# Shaping a nanobody interface against a bacterial RNase

The target was an RNase from the Terrabacteria group, and the sequence used may represent a single domain of the protein. The binding site combined a helical face, bearing both hydrophobic and charged side chains, with neighboring strands and loops.

Target sequence: MEKDLKFQNITHKKMDFDQVFDHILTFMKKDPLGNYRLMLGTDSQIHPSHTIFITGIVIQRVGKGAWACFCKKLISRKMTTLHERISYETSLTEHIASLFTEDKKNEMIDIILPHIYKGATFTMEGHIDIGSGERNRTRLYVNEMVARIESLGIEPKIKPDSIAASSYANKYTK

Starting nanobody (VHH) sequence: DVQLVESGGGLVQPGGSLRLSCAASESISILLYVAWYRQGPGEQRELVAVIFFDGRTDYADSVKGRFTISRDNAKNMVYLLMSNLRPEDTAVYYCNRGWYAPWGQGTQVTVSS

In silico complex, binder last:
Amino acid sequence: MEKDLKFQNITHKKMDFDQVFDHILTFMKKDPLGNYRLMLGTDSQIHPSHTIFITGIVIQRVGKGAWACFCKKLISRKMTTLHERISYETSLTEHIASLFTEDKKNEMIDIILPHIYKGATFTMEGHIDIGSGERNRTRLYVNEMVARIESLGIEPKIKPDSIAASSYANKYTK
Amino acid sequence: DVQLVESGGGLVQPGGSLRLSCAASESISILLYVAWYRQGPGEQRELVAVIFFDGRTDYADSVKGRFTISRDNAKNMVYLLMSNLRPEDTAVYYCNRGWYAPWGQGTQVTVSS
């Protein structure tokens, strides 16, 4: 169930999404005159008998740190096919993106809006763990994933501009 | 990545009207907002109008009632309709979606008799 997702970082070992969203708002409110990036993305780790997917949520104040968390999904098989794996990664990112409803987007915007005339900014991004420098078949997968992220109304990022979810999850907690 | 390109500037007399265009290289529906800024000679760049993903708009006091920002998602365009132009509206106009996004070349608007 979408509401049963559990998120964690070093500081908070079990959060539902409402708690995650409250942390995001708190982080933004500490310095509303900032340049914020909300980054959503999934990466994967293949093991002999299972595949682990990590979906990250990162709110970054550009040049001034970040707050991050993640959730895990374990699949009880070795998912070796790139297209299947990246498609599943994207579906997990799509699910997390859907939790940021229009009302929640407006709550974040309302923090920044009084400061936008002084230079505050805010972007929402979907990060995809592949890049355009791959072979032809992989390029078609990139285009497919980009189109899916765009259909959610968020800006897609691919390598080298994209950030792996596992890189942030435990490094930027406070 | 979304590139934004400004056009539609020119020379206009006081009291005249002009419509600026901001063309996006990809869908503008993926942006939380697009804003128009301007920079006059020797001045800092200032935000003049913003349009959000849900259609909500806001304006700087100096242009309220004279400028109208709008968007056309199907054409990937954001517009700034400027009416009753004054000499102090003379500036290079830019559209952008965030402070750290690259600035375009801008489009010059000159209001003089």

All structures and outcomes described here were computed, and none was measured. Residues are numbered sequentially along each chain, without an antibody numbering scheme.

In the starting model, the nanobody's CDR2 lay along the target's helical face from E102 to Y117, with framework residues L47 and A60 beside target Y117. CDR1 reached the target strand at F122 to M124 and a patch formed by E150, I154 and E155. Binder R97, in CDR3, made a salt bridge with target E155, and binder D1 made one with target K157. A script chose the edits, applying each trial to the best design so far.

## CDR2 on the helical face and CDR1 beside the strands

Trial 1 made the edit Y59I in CDR2, where the tyrosine had hydrogen-bonded to target Y117 through its backbone. Predicted binding was essentially unchanged, and the edit was not kept. I59 made the same backbone bond, and binder D58 added a contact with target L113. A bond made by the main chain can survive a change of side chain, which probably explains the tolerance.

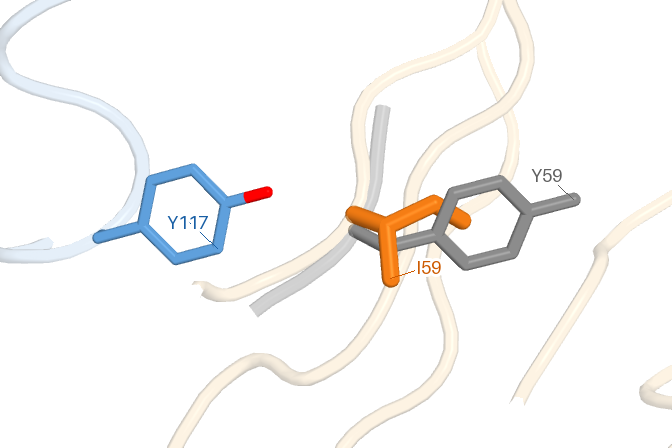
Y59I is shown beside target Y117, with the old side chain in gray, the new one in orange and the target in blue. The close-ups each come from a single predicted structure, whose polar contacts are dashed; the text counts only contacts that most of the models share.

Trial 2 introduced L31R in CDR1, replacing a leucine that only grazed target E155. The variant ranked far lower, so the starting design stayed. R31 rested against target G153, but binder I30 lost its packing on target E150 and I154. Binder D1 also gave up its salt bridge with target K157 and lay near E150. The long, charged arginine seems to have disturbed neighboring contacts, even though the leucine had touched little itself.

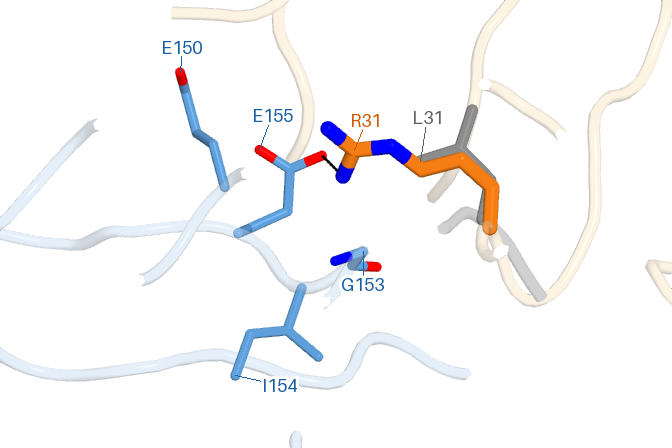
L31R is shown with target E150, G153, I154 and E155, with the old binder laid onto the new pose.

Trial 3 combined L32Q and D58N. Binder L32 had packed against target F122, T123 and M124, while D58 had both leaned on and hydrogen-bonded to target Y117. The modelled interface deteriorated sharply, and the pair was dropped. Q32 still met F122 and M124 and bonded to the backbone of target G153, but N58 hardly reached Y117. A polar amide may suit the hydrophobic patch poorly, and asparagine is a weaker hydrogen-bond acceptor than aspartate. Either edit could have caused the decline.

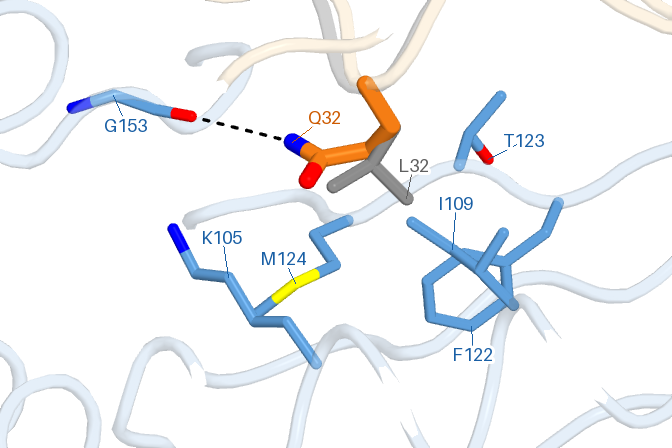
L32Q is shown among target K105, I109, F122, T123, M124 and G153.

Trial 4 tested D54S in CDR2, where the aspartate had lightly brushed target E102 and N106. This design scored above the start and became the best design so far. S54 made only marginal contact with E102. Elsewhere, binder D58 gained packing on target L113, F53 lost it on target N106, and R97 was no longer close to the like charge of target K157. Since serine added no substantial contact, a plausible benefit was the removal of a negative charge near the acidic E102.

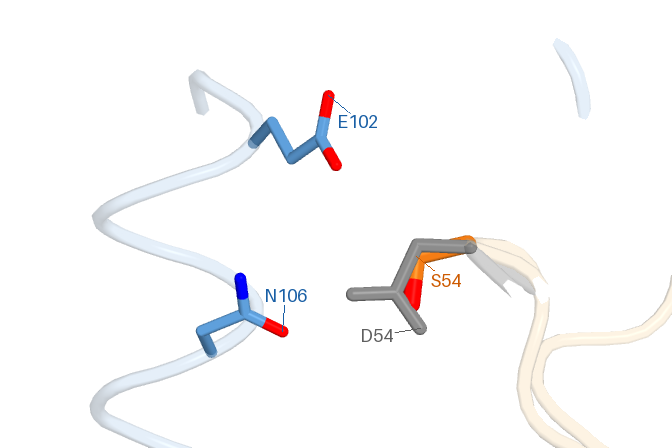
D54S is shown next to target E102 and N106.

## The salt bridges and the residues around them

Trial 5 applied R97T to the design carrying S54. The CDR3 arginine had formed a salt bridge with target E155. The edit was strongly disfavored by the calculation and was discarded. The nanobody could no longer be placed reliably on the target, leaving no new contacts to interpret. Threonine has neither the reach nor the charge of arginine, so the result suggests that the salt bridge helped to anchor the binder.

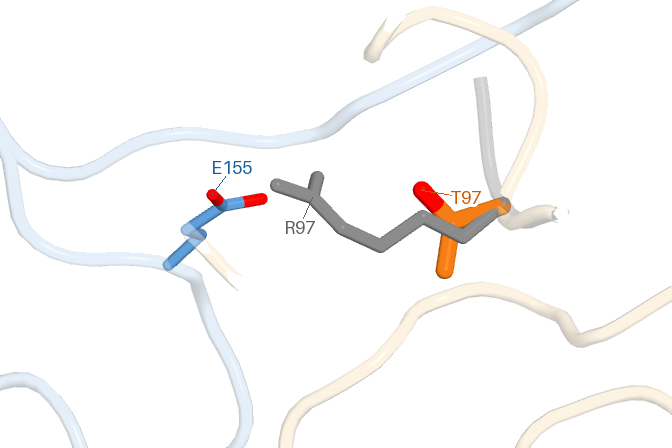
R97T is shown with target E155, with the variant laid onto the earlier design's pose.

Trial 6 paired R56P with D58Y in CDR2. Binder R56 had made a salt bridge with target D110, and D58 had packed against target L113 and Y117 while hydrogen-bonding to the latter. Predicted binding was greatly reduced, and neither edit was retained. The model gave no dependable arrangement of the complex. Proline removes the positive charge and restricts the backbone, while tyrosine puts a bulky ring in place of a small acceptor, so either might have disrupted the fit to the helix.

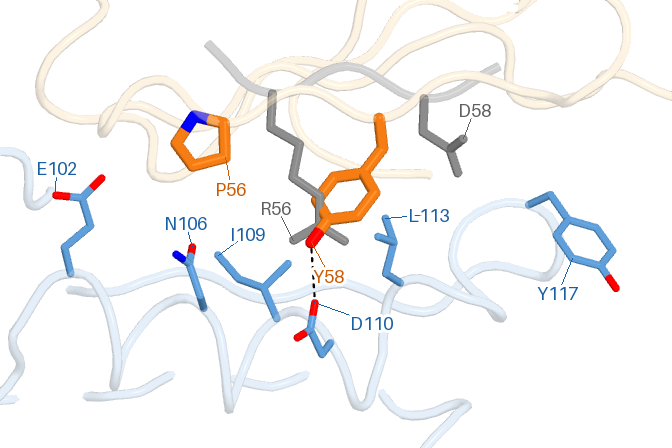
R56P and D58Y are shown against target E102, N106, I109, D110, L113 and Y117.

Trial 7 made R56Q and G98S. The arginine had paired with target D110, and the CDR3 glycine had skimmed target T121 and T123. The variant scored far below the best design so far and was set aside. Q56 lacked the salt bridge and only grazed target L113. S98 settled against T121, while binder W99 lost its packing on target N35, V62 and T121, and binder Y100 picked up N35. The missing charge pair, the rearranged CDR3 or both could account for the result.

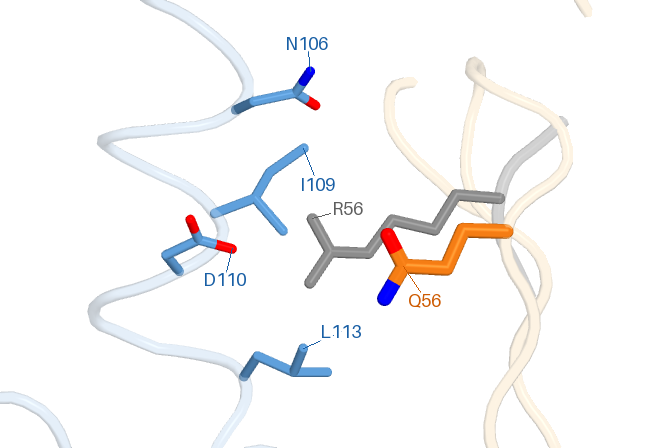
R56Q is shown with target N106, I109, D110 and L113.

## Hydrophobic and aromatic contacts across the loops

Trial 8 brought together L32M and F53L. In the best design so far, binder L32 rested on target F122, and F53 lay across target E102, K105 and I109. The pair ranked far lower and was not carried forward. Its position on the target was too uncertain to yield contacts. Both edits preserved hydrophobic character, which suggests that shape mattered at one or both sites: methionine is more flexible than leucine, and leucine lacks phenylalanine's broad, flat face.

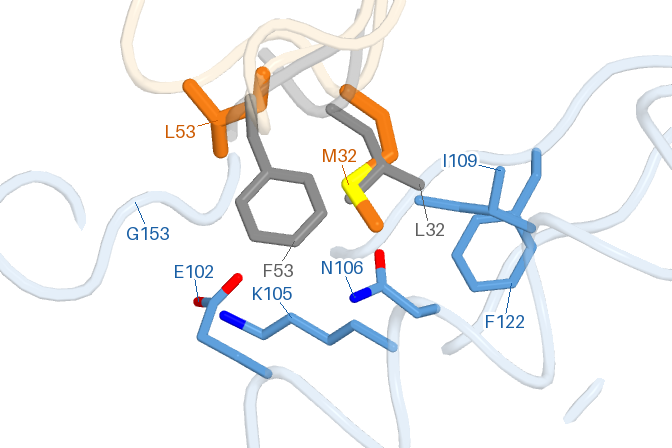
L32M and F53L are shown with target E102, K105, N106, I109, F122 and G153.

Trial 9 changed CDR1 with S29P and L31Q. The serine had made only glancing contact with target G153, as had the leucine with target E155. The calculation strongly disfavored the variant, and it was dropped. No trustworthy pose emerged, and the sparse original contacts do not explain why. Proline may have altered the loop's shape, or L31 may have supported that shape, an idea that also fits the L31R result.

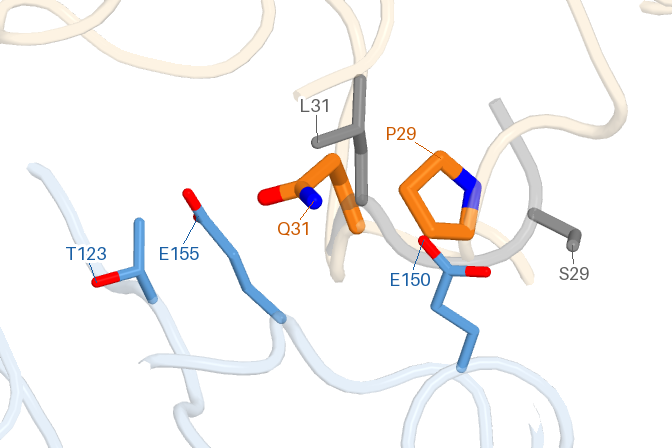
S29P and L31Q are shown near target T123, E150 and E155.

Trial 10 combined R56F and Y100F. Binder R56 had supplied the salt bridge to target D110, while Y100 at this stage packed against target T123 and K157 and hydrogen-bonded to E155. The modelled interface deteriorated severely, so both edits were rejected. The variant had no well-defined placement. Phenylalanine can provide neither arginine's charge nor tyrosine's hydroxyl, and either loss may have contributed. Every replacement of R56 had fared badly, though always alongside another edit.

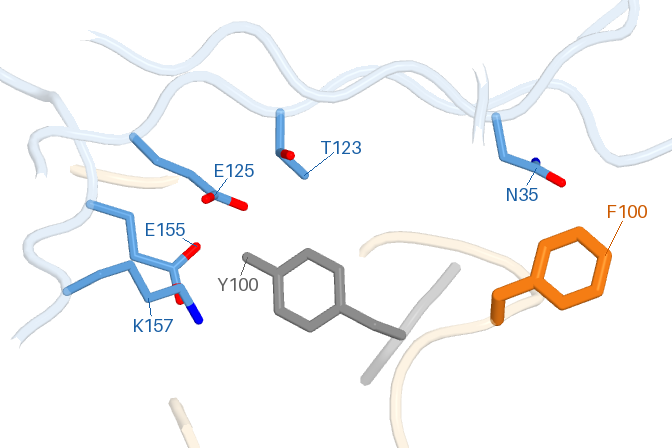
Y100F is shown with target N35, T123, E125, E155 and K157.

Trial 11 introduced I30V and W99Y. Binder I30 had packed against target E150, I154 and E155. W99 had contacted target N35, V62 and T121, with a hydrogen bond from its backbone to T121. Predicted binding was improved, and both edits joined S54 in the best design so far. V30 kept the same packing partners, while Y99 retained N35 and V62 but let go of T121. The smaller side chains may have fitted more easily, but the contacts neither explain the gain nor assign it to one edit.

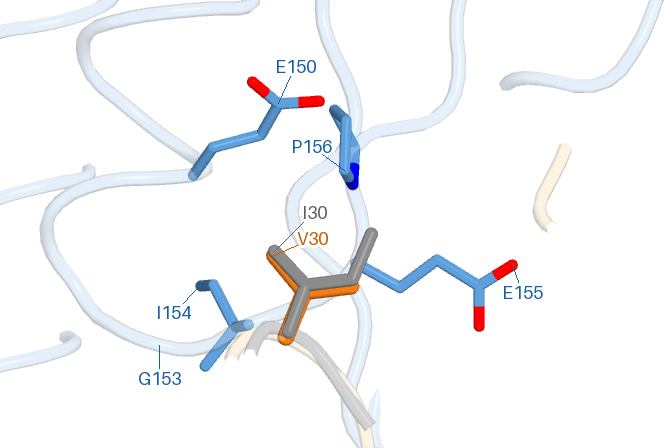
I30V is shown beside target E150, G153, I154, E155 and P156.

Trial 12 tested Y33S with Y59H. Binder Y33 had packed against target I116 and F122 and bonded to the F122 backbone, while Y59 had bonded through its own backbone to target Y117. The variant ranked higher, and both edits were carried forward. S33 had no consistent target contact, and H59 preserved the bond to Y117. Binder V30 gained a backbone-to-backbone hydrogen bond with target E155 and D58 gained packing on I116, although R97 again lay near target K157. Removing the ring at position 33 may have let neighboring residues settle, but its effect was not separated from that of Y59H.

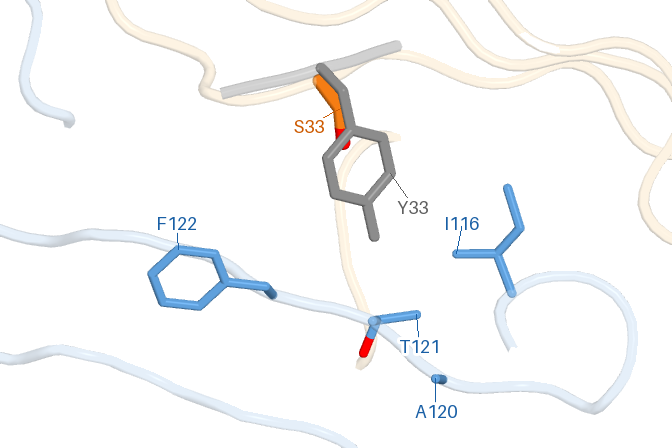
Y33S is shown with target I116, A120, T121 and F122.

## Around target E155, Y117 and V62

Trial 13 made V30S and Y100F. Binder V30 had packed against target E150, I154 and E155 and shared a backbone bond with E155, while Y100 now lay against target R37 and V62. This design scored far below the best design so far and was discarded. F100 kept the tyrosine's partners, but S30 only brushed target E150 and G153, and binder D1 lost its salt bridge with target K157. The contacts point toward lost nonpolar packing at position 30, although Y100F had also appeared in a disfavored pair and cannot be cleared.

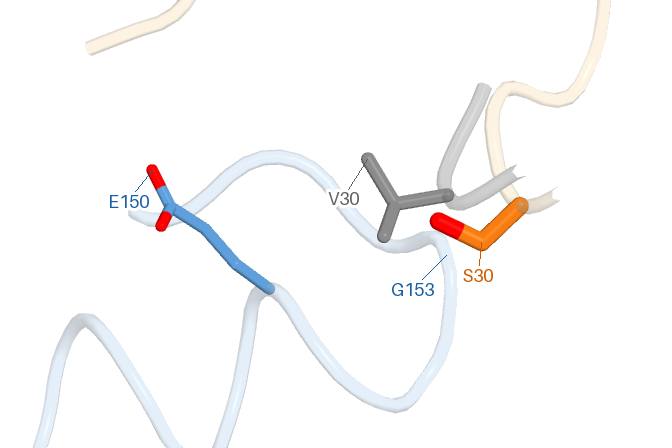
V30S is shown with target E150 and G153, with the old binder laid onto the new pose.

Trial 14 applied D58G alone. The aspartate had packed against target I116 and Y117 and bonded to Y117 through both side chain and backbone. Predicted binding was sharply reduced, so D58 stayed. G58 scarcely reached target L113 and I116, and the binder shifted. Its L32 met target K105, V30 lost its packing on target E150, and D1 left target K157 for E150. These distant changes suggest that the hold of D58 on Y117 helped orient the whole nanobody, though glycine's flexibility may also have played a part.

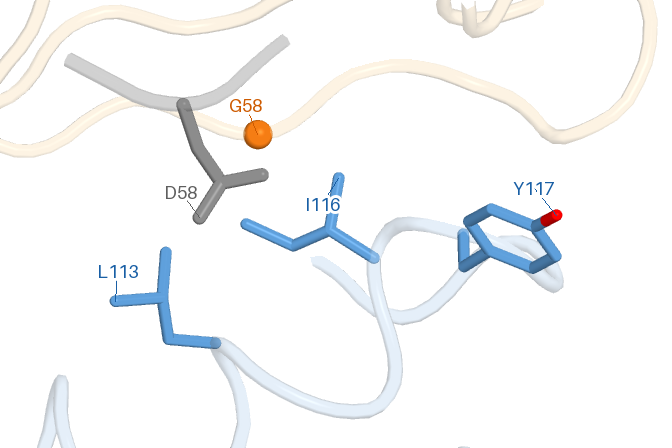
D58G is shown beside target L113, I116 and Y117.

Trial 15 introduced Y99A, removing a CDR3 ring that had rested on target N35 and V62. The variant ranked about level with the best design so far, which kept Y99. A99 made only faint contact with target N35 and T121. The ring's packing therefore appeared to contribute little, a reminder that a visible contact need not be an important one.

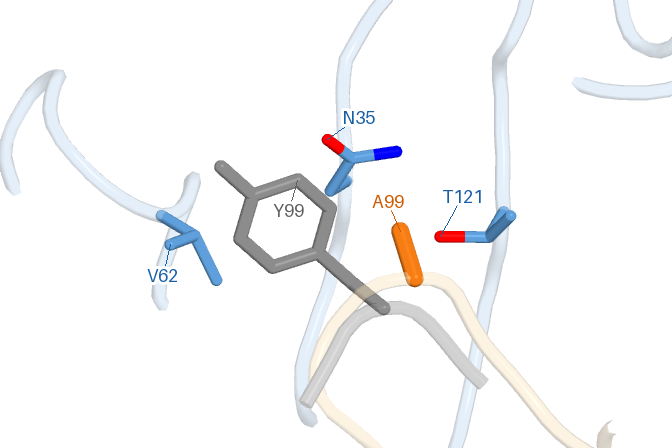
Y99A is shown with target N35, V62 and T121.

Trial 16 combined V30I and R97A. Binder V30 had packed against target E150, I154 and E155 and bonded to the E155 backbone. R97 had formed its salt bridge with E155 while lying near target K157. The pair was heavily disfavored by the calculation and was not kept. No reliable pose was found. Isoleucine had been compatible with the interface earlier, whereas R97T alone had left the pose undefined, so losing the arginine was the likelier cause.

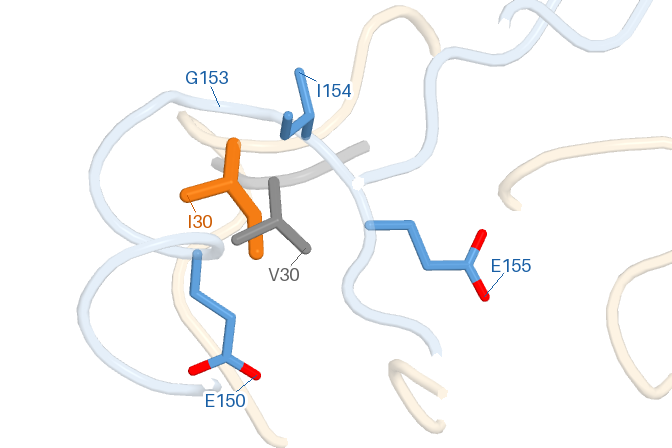
V30I is shown with target E150, G153, I154 and E155.

## The whole interface

The best design overall came from trial 12 and carried I30V, Y33S, D54S, Y59H and W99Y. It ranked far higher than the starting nanobody, and its interface was predicted with confidence.

Final sequence: DVQLVESGGGLVQPGGSLRLSCAASESISVLLSVAWYRQGPGEQRELVAVIFFSGRTDHADSVKGRFTISRDNAKNMVYLLMSNLRPEDTAVYYCNRGYYAPWGQGTQVTVSS

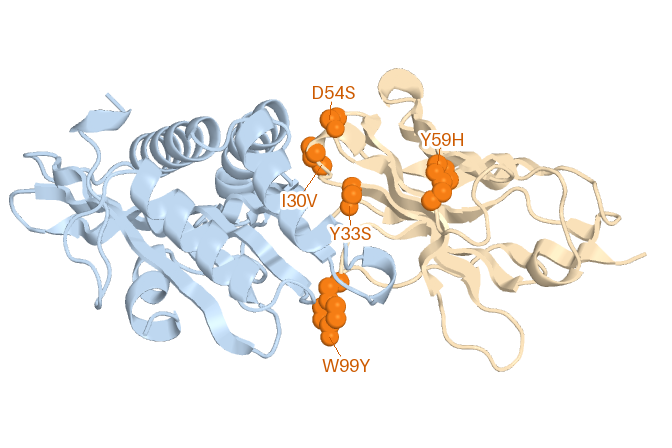
The final complex is shown with the target in pale blue, the binder in pale orange and the side chains that differ from the start as orange spheres.

The predictions favor a binder that holds both the strands and the helical face of this target. Single edits gave the clearest support to an arginine at binder position 97, paired with target E155, and an aspartate at 58, bonded to target Y117. Paired edits suggest, less firmly, an arginine at 56 for target D110, a branched nonpolar residue at 30 against target E150 and I154, a leucine at 32 on target F122, and a phenylalanine at 53 along the helix.

The predictions also prefer a small, neutral serine to aspartate at binder position 54, near target E102. They tolerate different side chains at 59 and 99 and do not require a ring at 33. They weigh against removing the salt-bridging arginines, stripping the side chain from 58, and replacing the nonpolar CDR1 residues at 30 to 32 with polar or charged ones, even where direct contact with the target is slight.